Mutating a minibinder against the serine protease spb1

A protein surface that mixes methionines, a valine and aromatic rings with histidines and polar loops poses a double problem. A binder has to cover the greasy side chains closely enough to exclude water, while leaving the polar groups beside them with hydrogen-bond partners. The site studied here, on the serine protease spb1 from Bdellovibrio bacteriovorus, was such a surface, and the binder was a helical miniprotein of 71 residues. All structures and all gains or losses in binding were computed, and none was checked by experiment.

Target sequence: MFKNFMLAAALMLASVTAAAEQSADCPLSFPGSELCATVEFAQAPNQNADSPFVLKVYDQTSTASVPALVDPAQLKVDLWMNMGHHGHGTSPVKIEKQEVGTFLISEAYFVMPGKWLIRVWINGEKSEMTVVVKP

Starting binder sequence: QRAIQEIFEAYVRRNHPEAYERARRDPRVRENYEEGLEAFAENNSLPELARMSREERDQRIERFVRFFVGN

Co-folded model of the target and the binder:
């Protein structure tokens, strides 16, 4: 029972990870802190509901085959949409630490379809990645 | 689409009166307000809004207001 549930959960994460894999091995790079972050959606983001995702932060200095999860300093996250010469951001997202280096981001409302940026700050250093929200 | 815009406008007048008044006086705030008004109308339909509870509809309008006009 638990093995099948864990495998199903892993498959869900792998499915979302596969959709985001076009962003390369390190979609959110923080060279000043020597950190990398990844974003995984359990379900494709949509405009009609909360679209939570898991943010994982890795130490980029490790040469180990399995990168080490680490707690970042001063983590900030928002969702942004550029609209020509200006842009708009969402209300604050909710950040809940799940374990070392693993954060559930919720209250994440991509209010309309289009090209969004997930923007992440670690100790004042910003990195961002593109997410496309379908109609 | 005009009916959906009236729903948005009535909500802002009632729940964000200061933002509504700023949009009347400040062209930059007005541009953001008008952008939000149009986006709301383009991304929602009367049948969809009618199926929502009042609370669900208000929360959806509020997300557009916060996104375009600010808190």
């Amino acid at each position: 029972m638990f093995k099948n549930f864990m495998l199903a959960a892993a498959l869900m994460l792998a499915s979302v990870t596969a959709a985001a894999e076009q962003s390369a091995d390190c979609p959110l790079s923080f060279p000043g802190s020597e950190l990398c972050a990844t974003v995984e959606f359990a379900q494709a983001p949509n405009q009609n509901a909360d679209s939570p995702f898991v943010l994982k932060v890795y130490d980029q200095t490790s040469t180990a085959s399995v990168p080490a999860l680490v707690d970042p300093a001063q983590l900030k996250v928002d969702l942004w949409m550029n609209m020509g010469h200006h842009g708009h951001g969402t209300s604050p997202v909710k950040i809940e630490k799940q374990e070392v280096g693993t954060f559930l981001i919720s209250e994440a409302y991509f209010v309309m379809p289009g090209k969004w940026l997930i923007r992440v700050w670690i100790n004042g250093e910003k990195s961002e990645m593109t997410v496309v929200v379908k109609p | 689409q005009r009916a959906i815009q009236e729903i948005f406008e009535a909500y802002v007048r009632r729940n964000h009166p200061e933002a509504y008044e700023r949009a009347r006086r400040d062209p930059r705030v007005r541009e953001n307000y008008e952008e939000g008004l149009e986006a709301f109308a383009e991304n929602n339909s009367l049948p969809e809004l009618a199926r929502m509870s009042r609370e669900e509809r208000d929360q959806r309008i509020e997300r557009f207001v916060r996104f375009f006009v600010g808190n």

On the target, strands supplied Met81, Met83, His86, His88, Gly89 and Trp116, while loops supplied Gln47, Asn48, Thr90, Ser91, Tyr109, Val111, Met112 and Pro113. The starting binder faced them with Glu35 from helix 3 and with Arg60, Arg63, Phe64, Phe67 and Phe68 from helix 5. Each trial mutated the current lead, the best binder up to that point, and was compared with it.

Trial 1 was Phe68Leu, in helix 5, where the phenylalanine lay against target Met83, His88 and Met112. The variant ranked far lower and was dropped. It could not be placed reliably on the target, so there were no new contacts to read. Leucine is hydrophobic too, but it is smaller and lacks the flat aromatic face that probably suited the two methionines and the histidine ring.

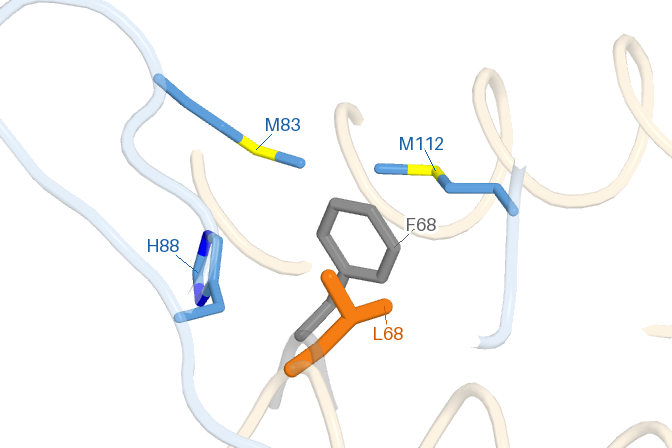
Phe68Leu, laid onto the earlier design's pose beside Met83, His88 and Met112, with the old side chain in gray, the new one in orange and target residues in blue. Dashes in these pictures mark polar contacts in a single prediction; the discussion ignores those that don't recur across predictions.

Trial 2 made Arg63Trp, replacing a helix 5 arginine that rested on target Tyr109. The modelled interaction got much weaker, and no dependable binding geometry emerged. Arginine can bend its long chain along an aromatic ring while keeping its charged tip in water, which a rigid, bulky indole may have been unable to imitate.

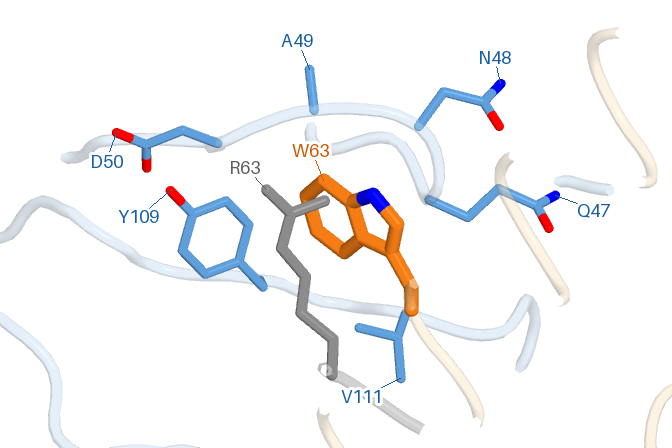
Arg63Trp, shown with target Gln47, Asn48, Tyr109 and Val111.

Trial 3 combined Arg63Phe, Arg66Gln and Phe67Tyr, all in helix 5. Arg63 leaned on target Tyr109, and Arg66 only grazed target Gly89 and Ser91. Phe67 was surrounded by target Met81, His88, Gly89, Thr90, Val111 and Trp116, and its backbone hydrogen-bonded to His88. This variant ranked far below the current lead, with its position on the target left uncertain. A ring at position 63 or a hydroxyl forced into the crowded space around position 67 could each have done harm, but their effects could not be separated.

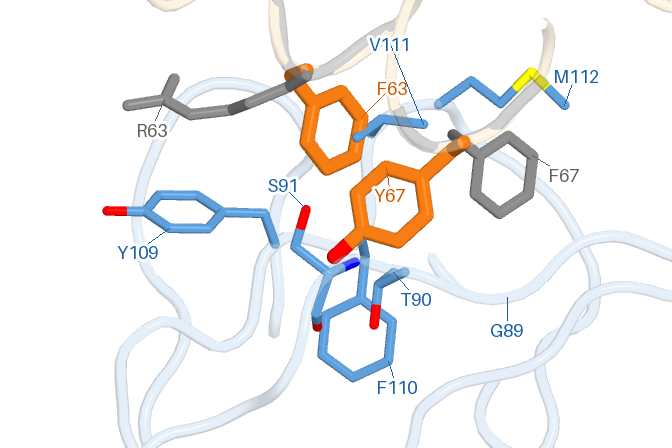
Phe67Tyr and Arg63Phe, laid onto the earlier design's pose near target Gly89, Thr90, Tyr109 and Val111.

Trial 4 changed the binder's first residue with Gln1Asn. The glutamine had no lasting contact with the target. The variant ranked higher and became the current lead. The asparagine made no lasting contact either, so the interface did not explain the gain.

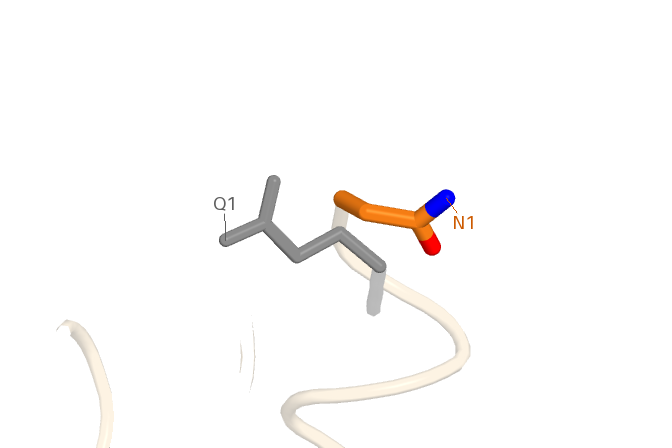
Gln1Asn, with no target residue near enough to be drawn.

Trial 5 paired Phe64His with Phe68Met. Both original rings touched target Met112, with Phe64 also covering Val111 and Phe68 also covering Met83 and His88. The modelled interaction weakened greatly, and the complex had no trustworthy arrangement. One ring had become smaller and more polar and the other had become a flexible chain, so either change may have loosened the hydrophobic cover around Met112.

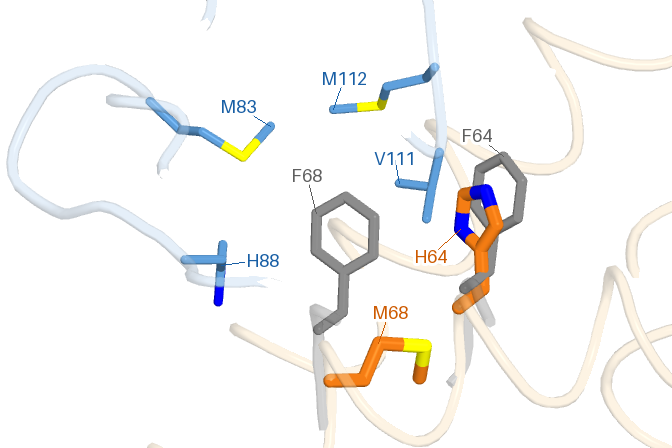
Phe68Met and Phe64His, laid onto the earlier design's pose with target Met83, His88, Val111 and Met112.

Trial 6 reversed a charge in helix 1 with Arg13Glu, at a residue that did not engage the target. The ranking was essentially unchanged, and the current lead stayed. The glutamate also remained out of contact, which suggested that charge mattered little at this spot.

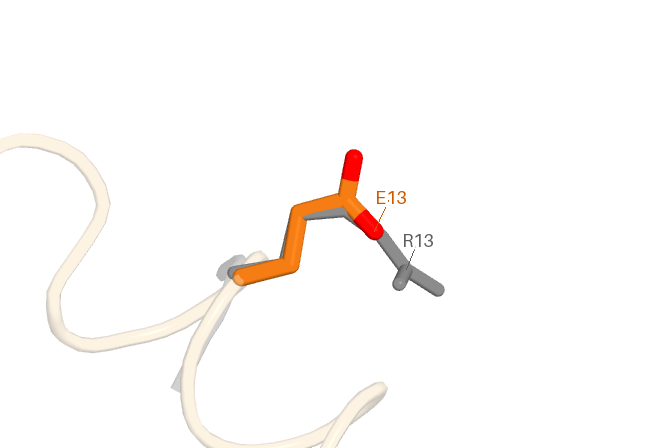
Arg13Glu, with no target residue within drawing range.

Trial 7 applied Phe68Leu again, now on the lead carrying Asn1, where the ring still met target Met83, His88 and Met112. It ranked far lower and again gave no reliable placement. The repeat supported the inference that hydrophobicity alone was not enough here, and that the size or shape of the ring mattered.

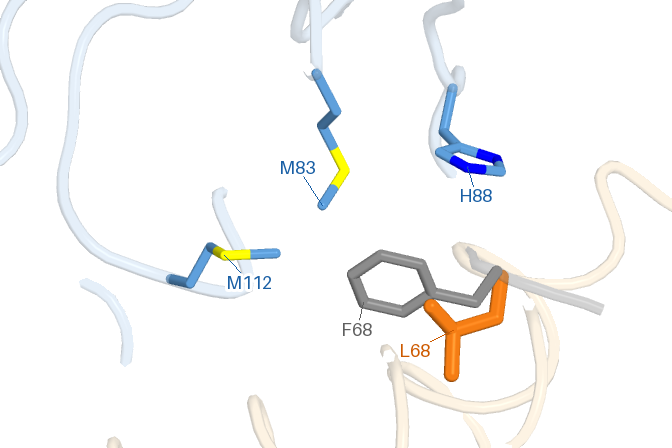
Phe68Leu, shown against target Met83, His88 and Met112.

Trial 8 introduced Val29Leu in helix 3 and Asn44Tyr in the loop after it. Neither original residue held a steady contact with the target. The modelled interaction got weaker, and both mutations were discarded. Leu29 stayed clear of the target and Tyr44 merely brushed target Asn48, while binder Arg60 lost its hydrogen bonds to target Gln47. The tyrosine may have disturbed this polar edge, although a packing change from Leu29 within the binder was also possible.

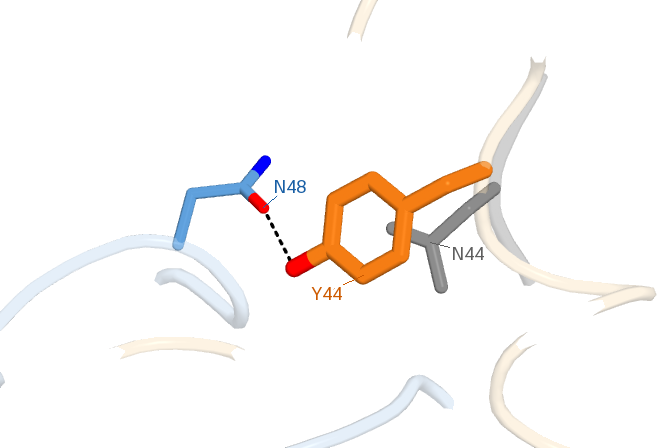
Asn44Tyr, shown beside target Asn48.

Trial 9 tested Phe64Lys alone, at the ring covering target Val111 and Met112. The result ranked far lower. The lysine still touched Met112 and formed a hydrogen bond to the backbone of Val111, and binder Ala39, Arg60 and Arg63 picked up contacts with target Met112, Asn48 and Val111, respectively. However, binder Glu35 lost its hydrogen bond to target His88, and Arg60 lost those to Gln47. A thin, charged chain was probably a poor cover for this greasy patch, and the added contacts did not compensate.

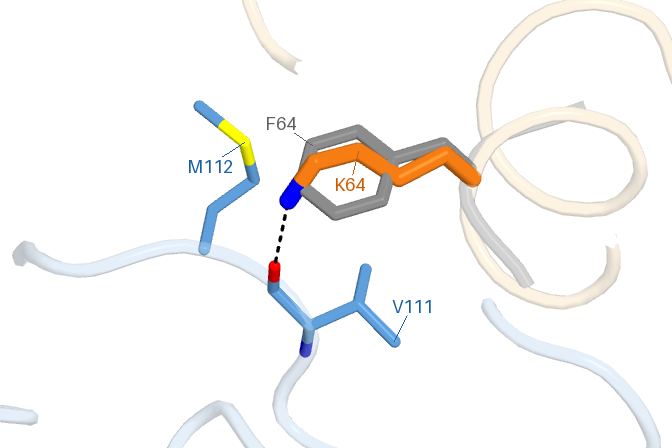
Phe64Lys, shown with target Val111 and Met112.

Trial 10 was Met52Leu, at a binder loop residue with no regular target contact. The modelled interaction stayed about as strong, so the mutation was not kept. The leucine did not engage the target, but binder Arg60 gave up its hydrogen bonds to target Gln47 and settled against Asn48. Those bonds thus appeared to be replaceable.

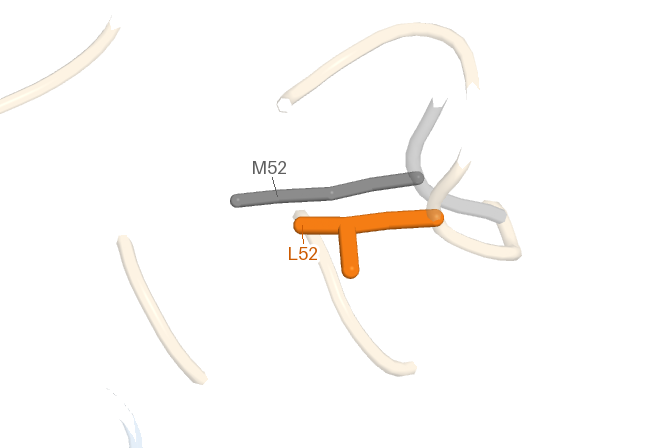
Met52Leu, with no target residue close enough to show.

Trial 11 made Glu35Ala in helix 3. The glutamate lay against target Met83 and hydrogen-bonded to target His86 and His88. Its removal left the variant ranked far lower, without a convincing docked position. A carboxylate can accept hydrogen bonds from histidine rings, whereas alanine has neither the reach nor the polar atoms, so the binder had probably lost an anchor.

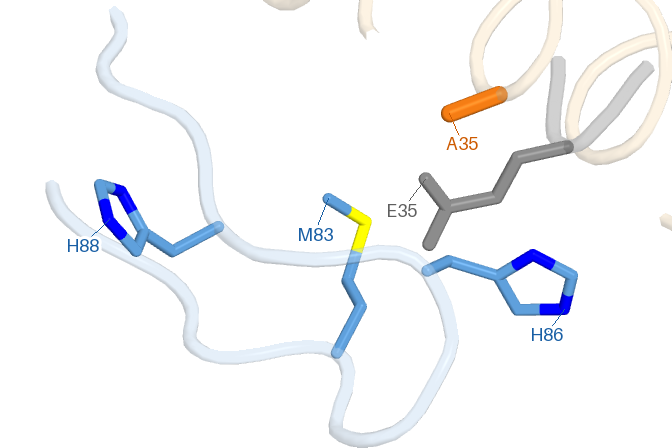
Glu35Ala, shown with target Met83, His86 and His88.

Trial 12 joined Asn43Gln in helix 3 with Phe67Leu. Asn43 lightly touched target Gln47, Met112 and Pro113, while Phe67 sat among target Met81, His88, Gly89, Thr90, Val111 and Trp116. The modelled interaction became much weaker, and the binder's placement was uncertain. Shrinking the well-enclosed ring seemed the likelier cause, though this variant did not isolate it.

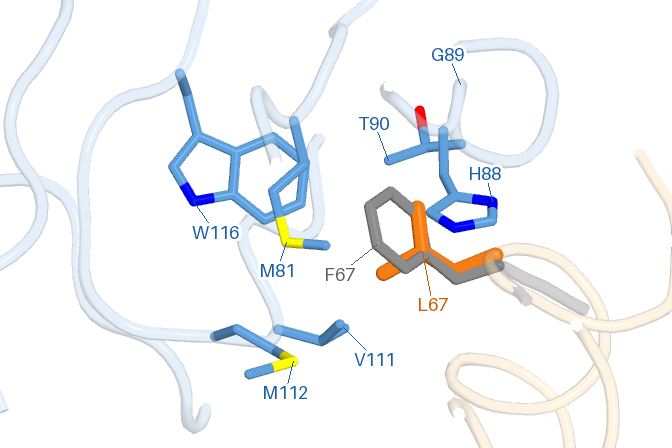
Phe67Leu, shown among target Met81, His88, Gly89, Thr90, Val111 and Trp116.

Trial 13 combined Phe64Tyr and Val69Phe in helix 5. Phe64 covered target Val111 and Met112, and Val69 had no steady partner on the target. The pair ranked higher and was carried forward. Tyr64 kept the same partners, and Phe69 stayed off the interface. Binder Ala39, Asn43 and Arg63 gained contacts with target Met112, Pro113 and Val111, respectively, while Arg60 lost its hydrogen bonds to Gln47. Unlike lysine, tyrosine preserved the aromatic cover, which probably explained why it was accommodated, but the gain could not be credited to either mutation alone.

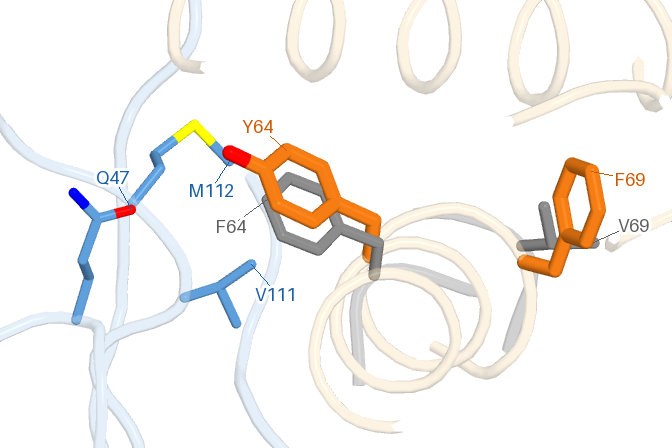
Phe64Tyr and Val69Phe, shown with target Gln47, Val111 and Met112.

Trial 14 placed Arg24Leu in helix 2, where the arginine made no sustained target contact. The variant ranked about level with the current lead and was set aside. The leucine found no partner on the target, so its added hydrophobicity apparently had nothing there to act on.

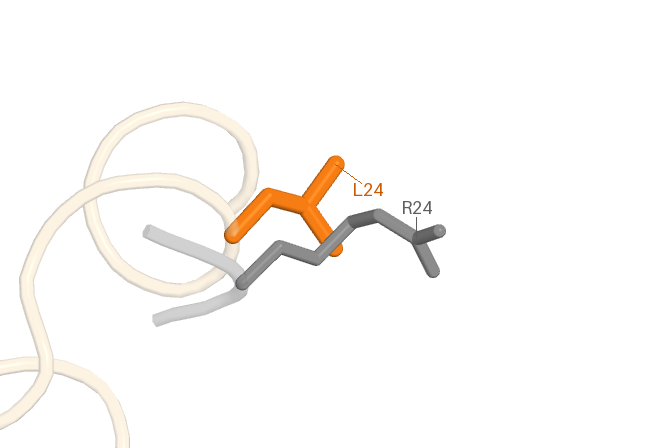
Arg24Leu, with no target residue near enough to appear.

Trial 15 was Glu35Tyr, replacing the carboxylate that bonded to target His86 and His88 next to Met83. The modelled interaction got far weaker. The tyrosine rested on His86 but hydrogen-bonded to neither histidine. Binder Arg63 left target Tyr109 and Val111 for Asn48, and the backbone of binder Phe67 lost its bond to His88. Together with the alanine result, this suggested that position 35 needed the glutamate's hydrogen bonding, for which bulk was no substitute.

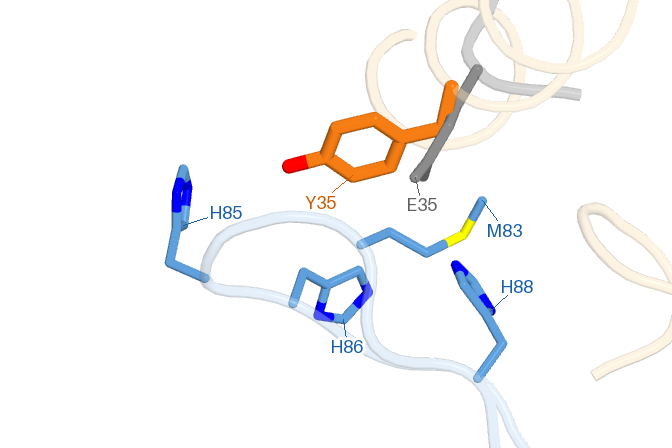
Glu35Tyr, shown with target Met83, His85, His86 and His88.

Trial 16 brought together Ile4Val in helix 1, Ala19Leu in helix 2 and Asn71Tyr at the binder's C terminus. None of the original residues touched the target consistently. The variant ranked higher, and all three mutations entered the current lead. Val4 and Leu19 remained out of contact, Tyr71 formed a hydrogen bond through its backbone to target Ser91, and binder Glu35 no longer lay against Met83. The new bond may have helped secure the end of the chain, but it did not use the tyrosine ring, and the other mutations may have contributed.

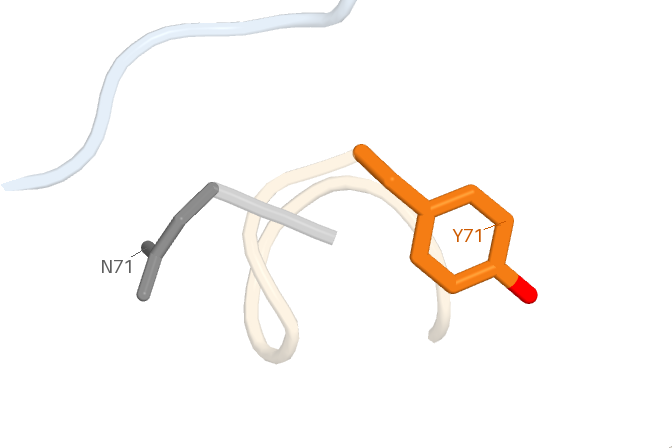
Asn71Tyr, with the old binder laid onto the new pose and no target residue close enough to be drawn.

Trial 17 tested Phe67Met alone. In the current lead, this ring contacted target His88, Gly89, Thr90, Val111, Met112 and Trp116. The modelled interaction weakened, and the phenylalanine was retained. Methionine kept His88, Val111 and Trp116 and reached Met81, but gave up Gly89, Thr90 and Met112. Binder Tyr71 also lost its bond to target Ser91, and Arg60 its contact with Gln47. The flexible chain seemed able to enter the pocket without filling it as broadly as the ring.

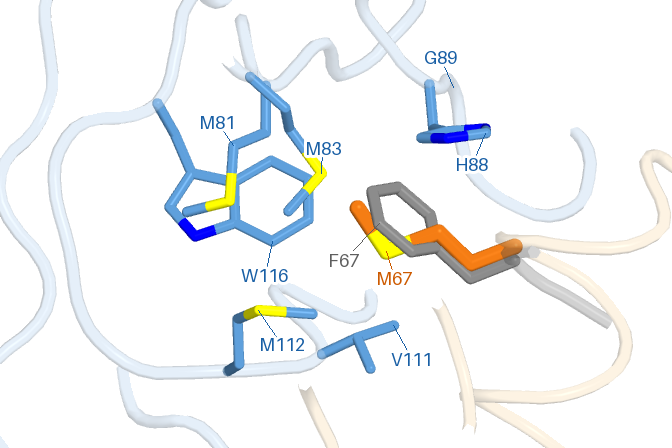
Phe67Met, shown among target Met81, His88, Gly89, Val111, Met112 and Trp116.

Trial 18 made Arg60Lys and Ile61Leu in helix 5. Arg60 lay against target Gln47 and hydrogen-bonded to Asn48, while Ile61 had no steady target contact. The variant ranked higher, and both mutations were kept. Lys60 hydrogen-bonded to both Gln47 and Asn48, and Leu61 stayed off the interface. The compact ammonium group may have fitted better between these amide residues, though leucine, which favors helices more than isoleucine does, could also have helped.

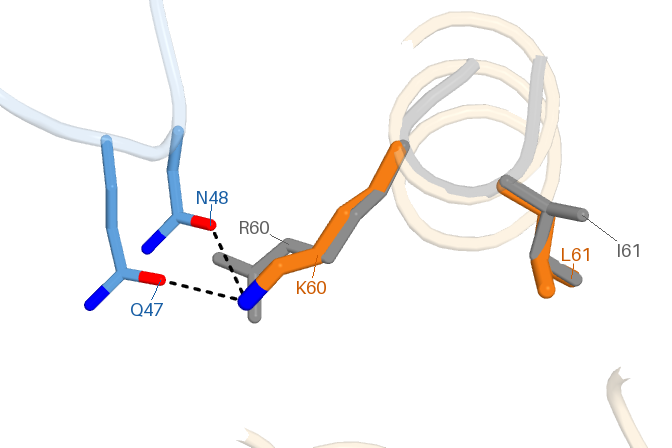
Arg60Lys and Ile61Leu, shown with target Gln47 and Asn48.

The trial 18 design was the best overall. It carried Gln1Asn, Ile4Val, Ala19Leu, Arg60Lys, Ile61Leu, Phe64Tyr, Val69Phe and Asn71Tyr, ranked far higher than the starting binder, and had a confidently predicted interface.

Final binder sequence: NRAVQEIFEAYVRRNHPELYERARRDPRVRENYEEGLEAFAENNSLPELARMSREERDQKLERYVRFFFGY

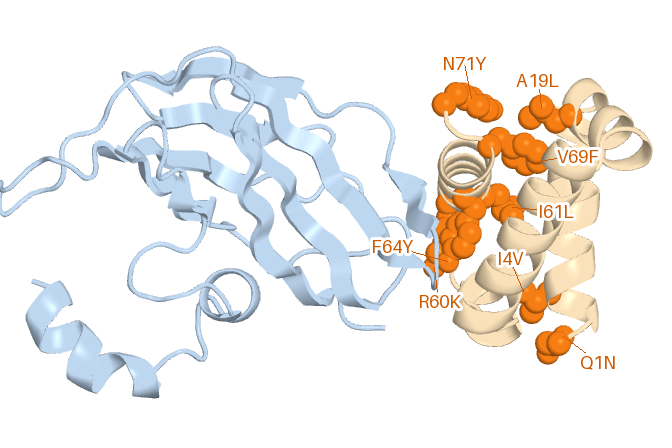
The whole final complex, with the target in pale blue, the binder in pale orange and the side chains that differ from the start as orange spheres.

For this target, the predictions favored an aromatic cluster on binder helix 5: phenylalanine at 67 against target His88, Gly89, Thr90, Val111, Met112 and Trp116, phenylalanine at 68 against Met83, His88 and Met112, and tyrosine or phenylalanine at 64 over Val111 and Met112. Beside the cluster, they favored glutamate at 35 to bond with target His86 and His88, and arginine at 63 along Tyr109 and Val111. At the edges, the best model had Lys60 bonding to target Gln47 and Asn48, Ala39 and Asn43 against Met112 and Pro113, and the backbone of residue 71 bonding to Ser91, although none of these was tested in isolation. The changes to avoid, according to the predictions, were non-aromatic side chains in the cluster, a bulky ring at 63, and loss of the carboxylate that held the target's histidines.